A tryptophan in a loop, just ahead of a cysteine and a proline, is the most distinctive residue of this site on a glutaredoxin-related protein from Pasteurellaceae. The binder was a nanobody (VHH). None of its variants was made or assayed, so every structure and outcome here is a computed prediction.

Target sequence, possibly one domain of the protein: MKPIVYFAPWCPDTAPFFAELERLHADVEKVDMVGNPAGLKAFLKLRDNHPAFESVKQNGYIGIPALLLDNGDVVLDKDQLAAIFNK

Starting nanobody: QLQLVESGGGLVQPGGSLRLSCEASGFTVSSYVMGWYRQAPGKQRELVAFITPRGSIVYADSVKGRFTISRDNAKNTVYLQMNSLRPEDTAIYYCATLTFERDKDEPSRMYWGKGTPVTVSS

The two are predicted to dock like this:
């Protein structure tokens, strides 16, 4: 399964997150939650149940972009992407 | 300043109906994903329904066929029509919007109303 990045176009973090993915040549499925209601439902289920979102929920943030890896890990910080994709 | 004010909650018998309203100010409800969450005592908030800017609607499986979300752009208001209510629908219901803040170089947020309590009890 490819990693999945959930995003919204209006989110200010979207452009820098995608720029880092492109720099790393990461092959990911991109899910625009605003244009894909099933994708938004899936993201909210992930967000409501995954411990990676605890801090963003406490601070009132949505937690996007969010990269879901095939092992079930979630990455919210673009600065962690190099360790994952840079081999 | 973004505000969400819920109303319409109350005590109702099983099988009854309630209509919740969420009036928004500080933004236009058709510009963002608008939704309803609920939180039962001792549980985390869970999604009930949302409506997207383009008008697409999604429901949690537990309420599908019984609840209807709708939007009145002229009144800047989102509704949740709740029919065939069950005791397990007892919760505080929150109106939420997903994201704002794109103009401020900050991560997108969820904004919440104060909630309106719904009790379904015989």
């Amino acid at each position: 399964m490819k990693p999945i990045v959930y995003f919204a176009p209006w989110c200010p973090d979207t452009a820098p997150f995608f720029a880092e993915l492109e720099r790393l040549h990461a092959d990911v499925e991109k899910v625009d939650m605003v244009g894909n209601p099933a994708g938004l439902k899936a993201f909210l289920k992930l967000r409501d149940n995954h411990p990676a979102f605890e801090s963003v929920k406490q601070n009132g943030y949505i937690g996007i972009p969010a990269l879901l890896l095939d092992n079930g890990d979630v990455v919210l910080d673009k600065d962690q992407l190099a360790a994952i994709f840079n081999k | 300043q973004l505000q969400l004010v819920e109303s319409g909650g109350g005590l109702v018998q099983p099988g009854g109906s309630l209509r919740l309203s969420c009036e928004a100010s500080g933004f236009t409800v058709s510009s963002y994903v608008m939704g309803w969450y609920r939180q039962a005592p001792g549980k985390q908030r869970e999604l009930v329904a949302f409506i997207t800017p383009r008008g697409s609607i999604v429901y949690a499986d537990s309420v599908k066929g019984r609840f209807t979300i709708s939007r009145d752009n002229a009144k800047n208001t989102v509704y949740l029509q709740m029919n065939s209510l069950r005791p397990e629908d007892t919760a505080i219901y929150y109106c939420a919007t997903l994201t704002f803040e794109r103009d401020k170089d900050e991560p997108s947020r969820m904004y919440w109303g104060k909630g309106t309590p719904v009790t379904v009890s015989s």

Residues are numbered sequentially along each chain, not by an antibody scheme. Besides the loop holding that tryptophan, W10, the target offered a helical face (P37, L40, K41, L44, D48) and loops carrying M33 and V34, and G60, Y61 and I62. The starting binder covered the helical face mainly with CDR2 and framework residues, while CDR3 ran alongside target residues 59 to 62. Each variant was built on the best design so far, the incumbent, and compared with it.

The first variant combined T99E and S108D in CDR3, and it was predicted to bind worse than the starting design. Binder T99 had only grazed target W10 and I62, whereas S108 had rested against both and shared a main-chain hydrogen bond with I62. The variant could not be placed reliably. Carboxylates are costly to strip of water beside such nonpolar groups, which could count against either mutation.

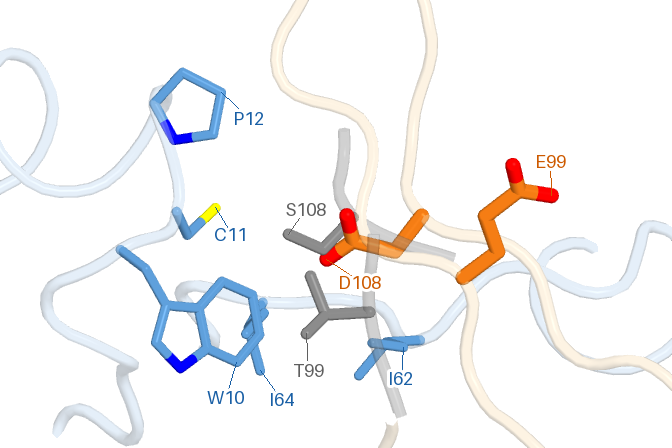
S108D and T99E near target W10, C11, P12, I62 and I64, with old side chains in gray, new ones in orange and target residues in blue. Dashes in these pictures mark polar contacts in a single prediction; a bond that most other predictions lack is treated as absent in the text.

The model suggested that S56R with S108D left affinity much lower than before. Binder S56, in CDR2, had sat against target P37, and no dependable structure showed where the arginine went. With aspartate at 108 common to both losses, it became a suspect, although it was never tried alone.

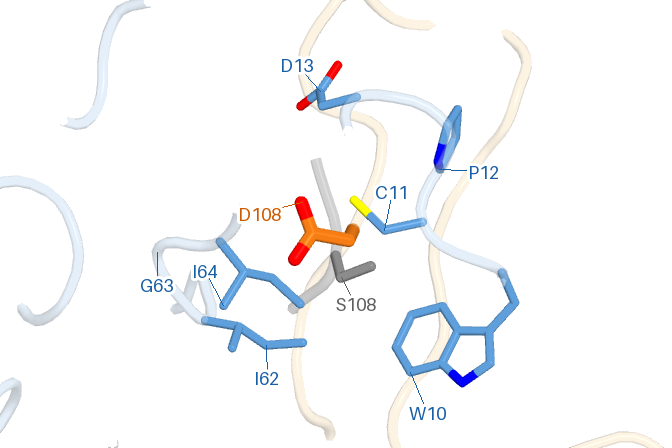
S108D with target residues W10 to D13 and I62 to I64.

With M110Y engineered into CDR3, the target was predicted to find the binder a much looser partner. Binder M110 had made a backbone-to-backbone hydrogen bond with target G60. Tyrosine could in principle make that bond too, so its rigid ring may simply not have fitted where a flexible methionine did. The modelled complex was too uncertain to confirm this.

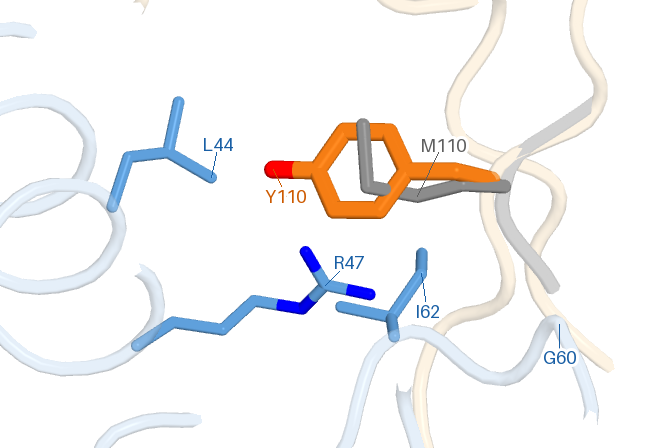
M110Y laid onto the earlier design's pose, beside target L44, R47, G60 and I62.

Following E101S in CDR3, the target was expected to be bound far better than by the incumbent. The binder's glutamate had only brushed target P12, and the serine lay just as lightly against W10, C11 and P12. The larger change came next door, where binder F100 gained contacts with target A8 and M33 and a hydrogen bond from its backbone to W10. Removing a long, charged side chain plausibly let the loop settle and seat that ring. This variant became the incumbent.

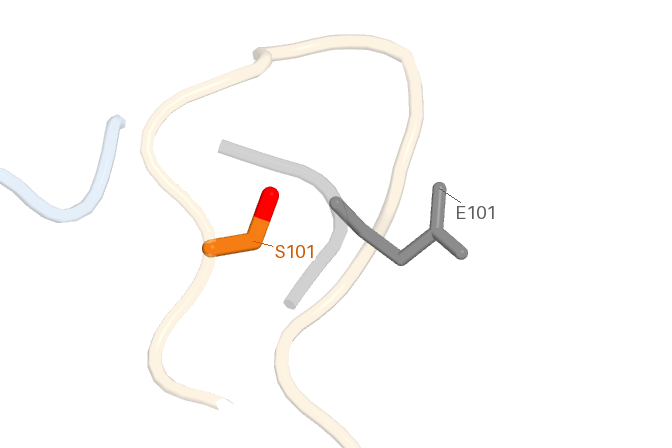
E101S, with no target residue near enough to be drawn.

Relative to that new incumbent, F100E was predicted to bind far worse. The binder's phenylalanine had occupied a pocket lined by target A8, W10, M33, V34, I62 and I64, and with glutamate no trustworthy binding mode emerged. The likely reason is that a charged group neither fills this hydrophobic space nor finds a countercharge in it.

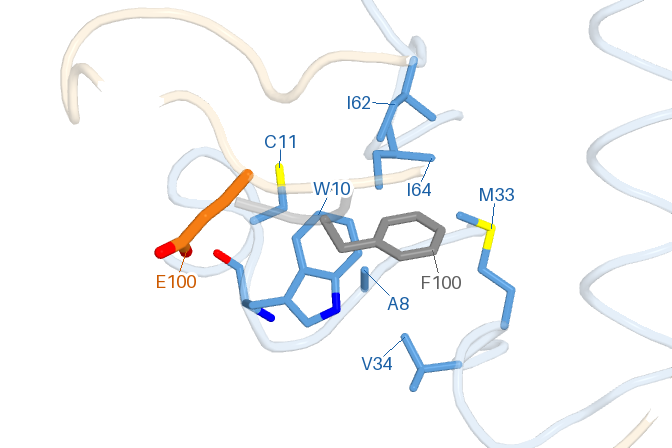
F100E among target A8, W10, C11, M33, V34, I62 and I64.

Modelling suggested that Y59M in CDR2 with R102W in CDR3 left affinity far lower. Locally little changed: binder M59 kept the backbone hydrogen bond to target K41, and W102 lay against target W10 as the arginine had. Elsewhere, binder L47 lost target L44, and binder F50 lost P37 and L40. The hold on the helical face seems to have loosened, though neither mutation could be singled out.

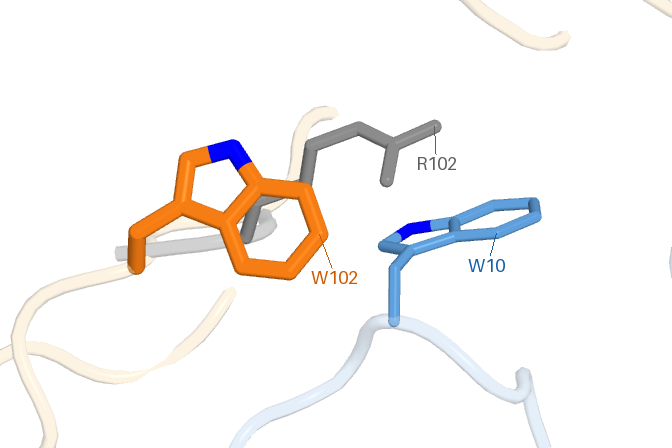
R102W beside target W10.

With T99V and K104E built into CDR3, the binder was predicted to be a tighter partner. Binder V99 only skimmed target I62, like the threonine, and E104 met target P12, like the lysine, so the contacts did not explain the gain. Valine may have steadied the base of the loop, or the charge reversal may have helped. Both mutations joined E101S in the incumbent.

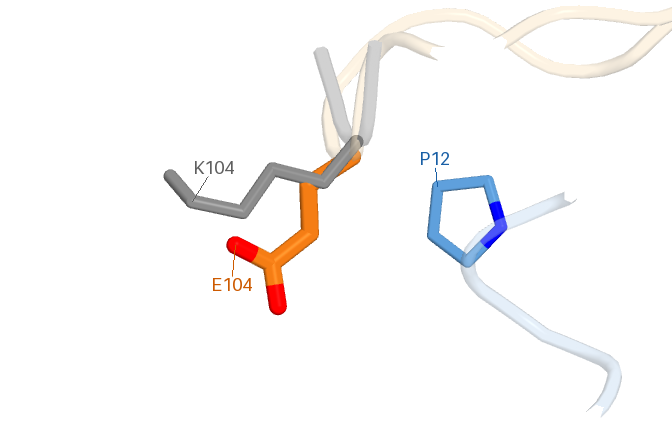
K104E beside target P12.

After Y59F and R109E, the target was expected to be held far less well than by the incumbent. Binder F59 retained the backbone bond to target K41. In CDR3, R109 had hydrogen-bonded to the backbone of target N59 and lain along G60 and Y61, but glutamate kept only Y61. Binder F50 also lost target P37, while framework Y37 gained a contact with target D48. Glutamate cannot donate a hydrogen bond to a backbone carbonyl as arginine can, which may explain part of the loss.

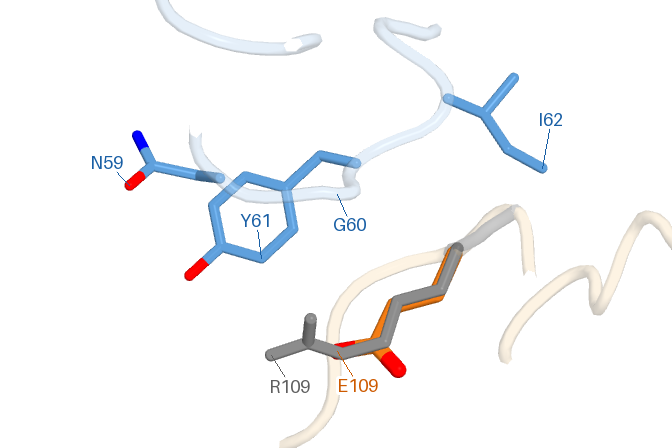
R109E with target N59, G60, Y61 and I62.

Compared with the incumbent, R102E plus R109I was computed to bind far worse. The binder gave up two arginines, one against target W10 and the other along N59 to Y61, and its position became uncertain. Isoleucine's short, branched side chain cannot replace the bond to N59, but the charge reversal at 102 may have mattered as much.

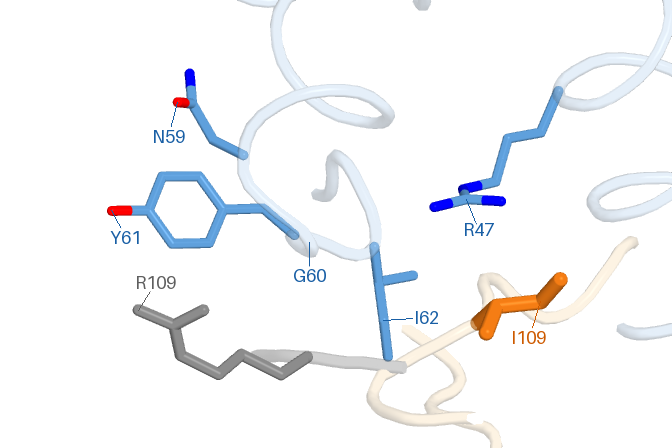
R109I laid onto the earlier design's pose, with target R47 and N59 to I62.

The model indicated that S56M with R102I left affinity much lower. Binder M56 still touched target P37, while I102 made only glancing contact with W10 and P12. Binder F50 also came away from target P37, L40 and K41. Extra bulk at 56 might have displaced CDR2, or the weaker contact with W10 might have let the whole binder shift.

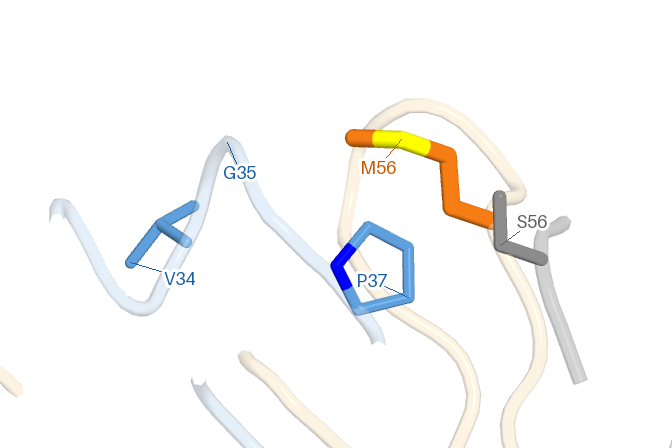
S56M near target V34, G35 and P37.

Given F50H in CDR2 and D103G in CDR3, the nanobody was predicted to be a far looser partner. Binder F50 had spanned target P37, L40, K41 and L44, whereas D103 had hardly reached P12. No convincing complex was obtained. A smaller, more polar histidine would be a poor match for that leucine-rich surface, though glycine could also have made CDR3 floppier.

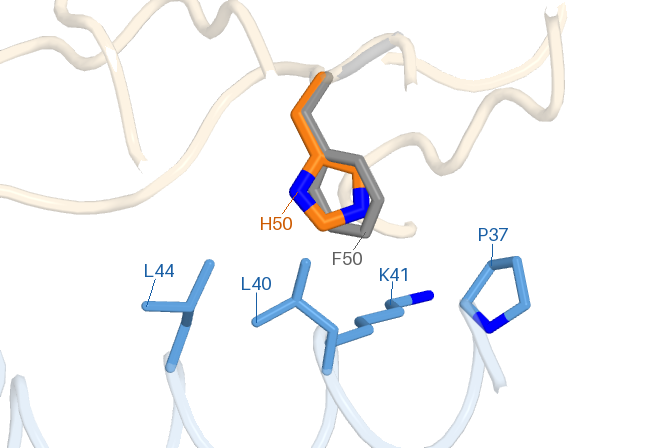
F50H laid onto the earlier design's pose, facing target P37, L40, K41 and L44.

Following P107I and R109I in CDR3, the computed binding was far worse than the incumbent's. Both original binder residues had leaned on target Y61, and where the isoleucines lay could not be established. This was again consistent with a role for the arginine's bond to target N59, but losing proline's constraint on the loop was another possible cost.

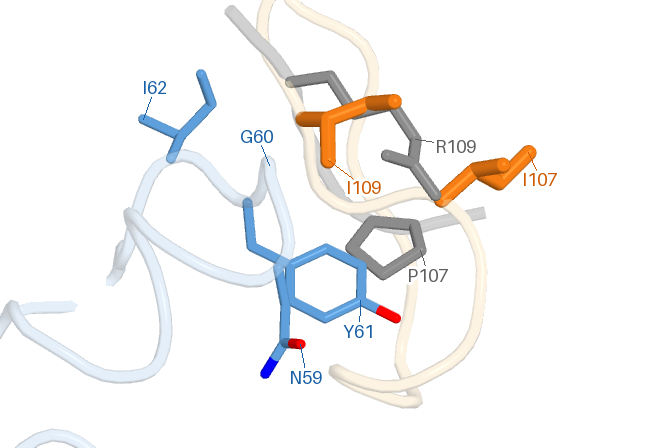
R109I and P107I with target N59, G60, Y61 and I62.

Relative to the incumbent, V58E in CDR2 with P107R was predicted to bind better. Binder E58 kept valine's contacts with target P37 and K41, R107 stayed against target Y61, and the backbone of framework L47 gained a hydrogen bond to target D48. Glutamate near a lysine is electrostatically reasonable, although no salt bridge appeared for it, and arginine can lie favorably over an aromatic ring. Either could have helped, and both were carried forward.

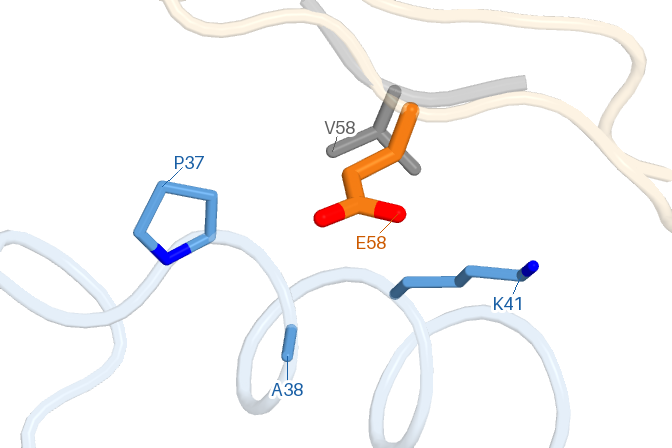
V58E beside target P37, A38 and K41.

The model suggested that F50H with E58Q left affinity far below that of the updated incumbent. Binder F50 and E58 had shared target P37 and K41, with F50 also covering L40 and L44, and the variant had no reliable placement. A second large loss involving histidine pointed toward position 50, though removing the charge near K41 may have contributed.

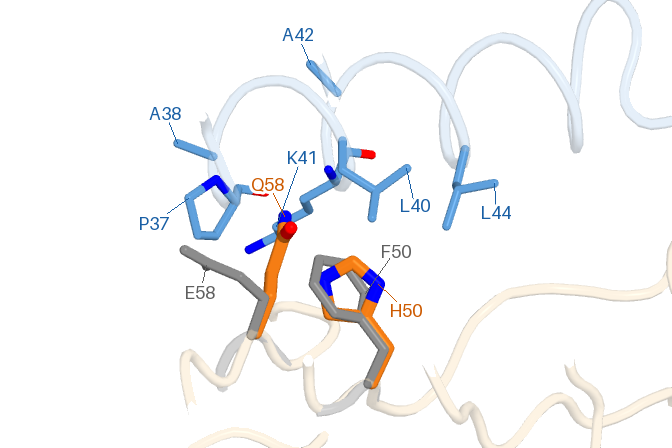
F50H and E58Q laid onto the earlier design's pose, with target P37, A38, L40, K41, A42 and L44.

With R102P alone, the target was expected to find the binder a looser partner. The proline still met target W10, but binder F100 lost its contact with target V34. Proline restricts the backbone and may have tilted the nearby phenylalanine in its pocket. Merely touching W10 from this position was apparently not enough.

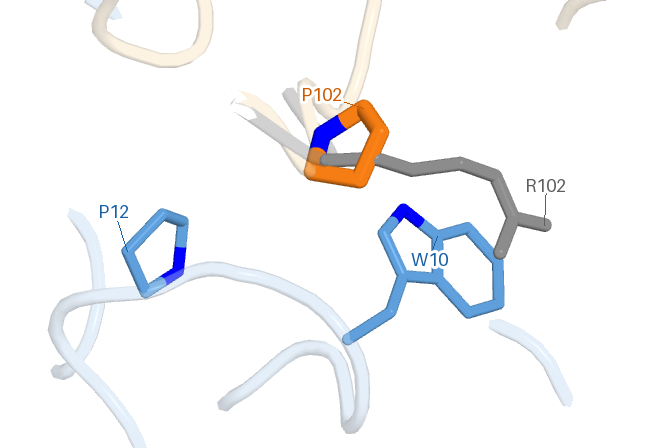
R102P near target W10 and P12.

Following R107G and R109E, the nanobody was predicted to bind the target less well than the incumbent did. Binder G107 scarcely reached target Y61, and E109 stayed along G60 and Y61 without the hydrogen bond to N59. Binder L47 also lost its bond to target D48, and M110 its contact with target R47. Both mutations plausibly weakened the hold on this loop, and neither was kept.

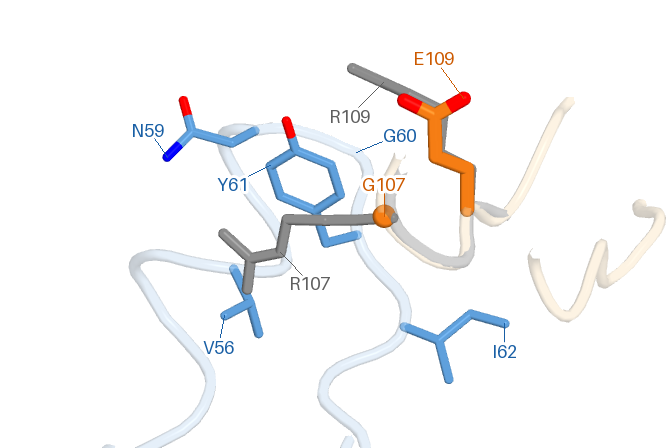
R109E and R107G with target V56 and N59 to I62.

The best design overall carried V58E, T99V, E101S, K104E and P107R, and it was predicted to bind far better than the start, with a confidently modelled interface.

Its sequence: QLQLVESGGGLVQPGGSLRLSCEASGFTVSSYVMGWYRQAPGKQRELVAFITPRGSIEYADSVKGRFTISRDNAKNTVYLQMNSLRPEDTAIYYCATLVFSRDEDERSRMYWGKGTPVTVSS

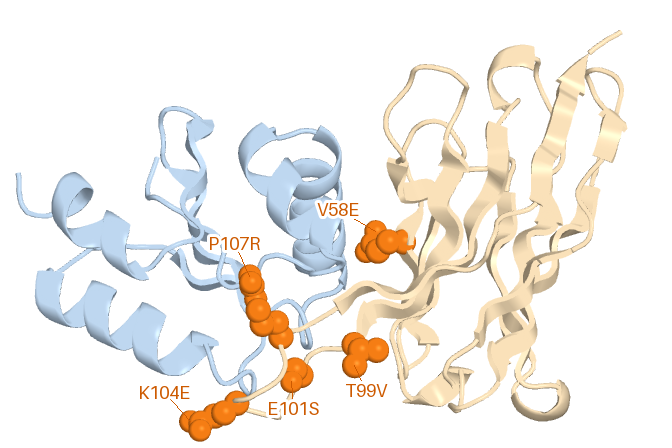
The whole final complex, with the target in pale blue, the binder in pale orange and the side chains that differ from the start as orange spheres.

For this target, the predictions favored two aromatic anchors on the binder: F100 in the hydrophobic pocket beside target W10, and F50 across target P37, L40, K41 and L44. Along the target's N59 to I62 stretch, they favored a small serine at binder 108 and a flexible methionine at 110, both making main-chain hydrogen bonds, with an arginine between them reaching the backbone of N59. A small, neutral residue at 101 gave the clearest single gain, and no variant that replaced the arginine at 102 matched its incumbent. Glutamate at 58 with arginine at 107, and valine at 99 with glutamate at 104, were supported only as pairs.

The predictions argued directly against glutamate at binder 100 or 101, proline at 102 and tyrosine at 110. With less certainty, because these mutations always had partners, they also disfavored histidine at 50, long side chains at 56, aspartate at 108, and glutamate or isoleucine at 109.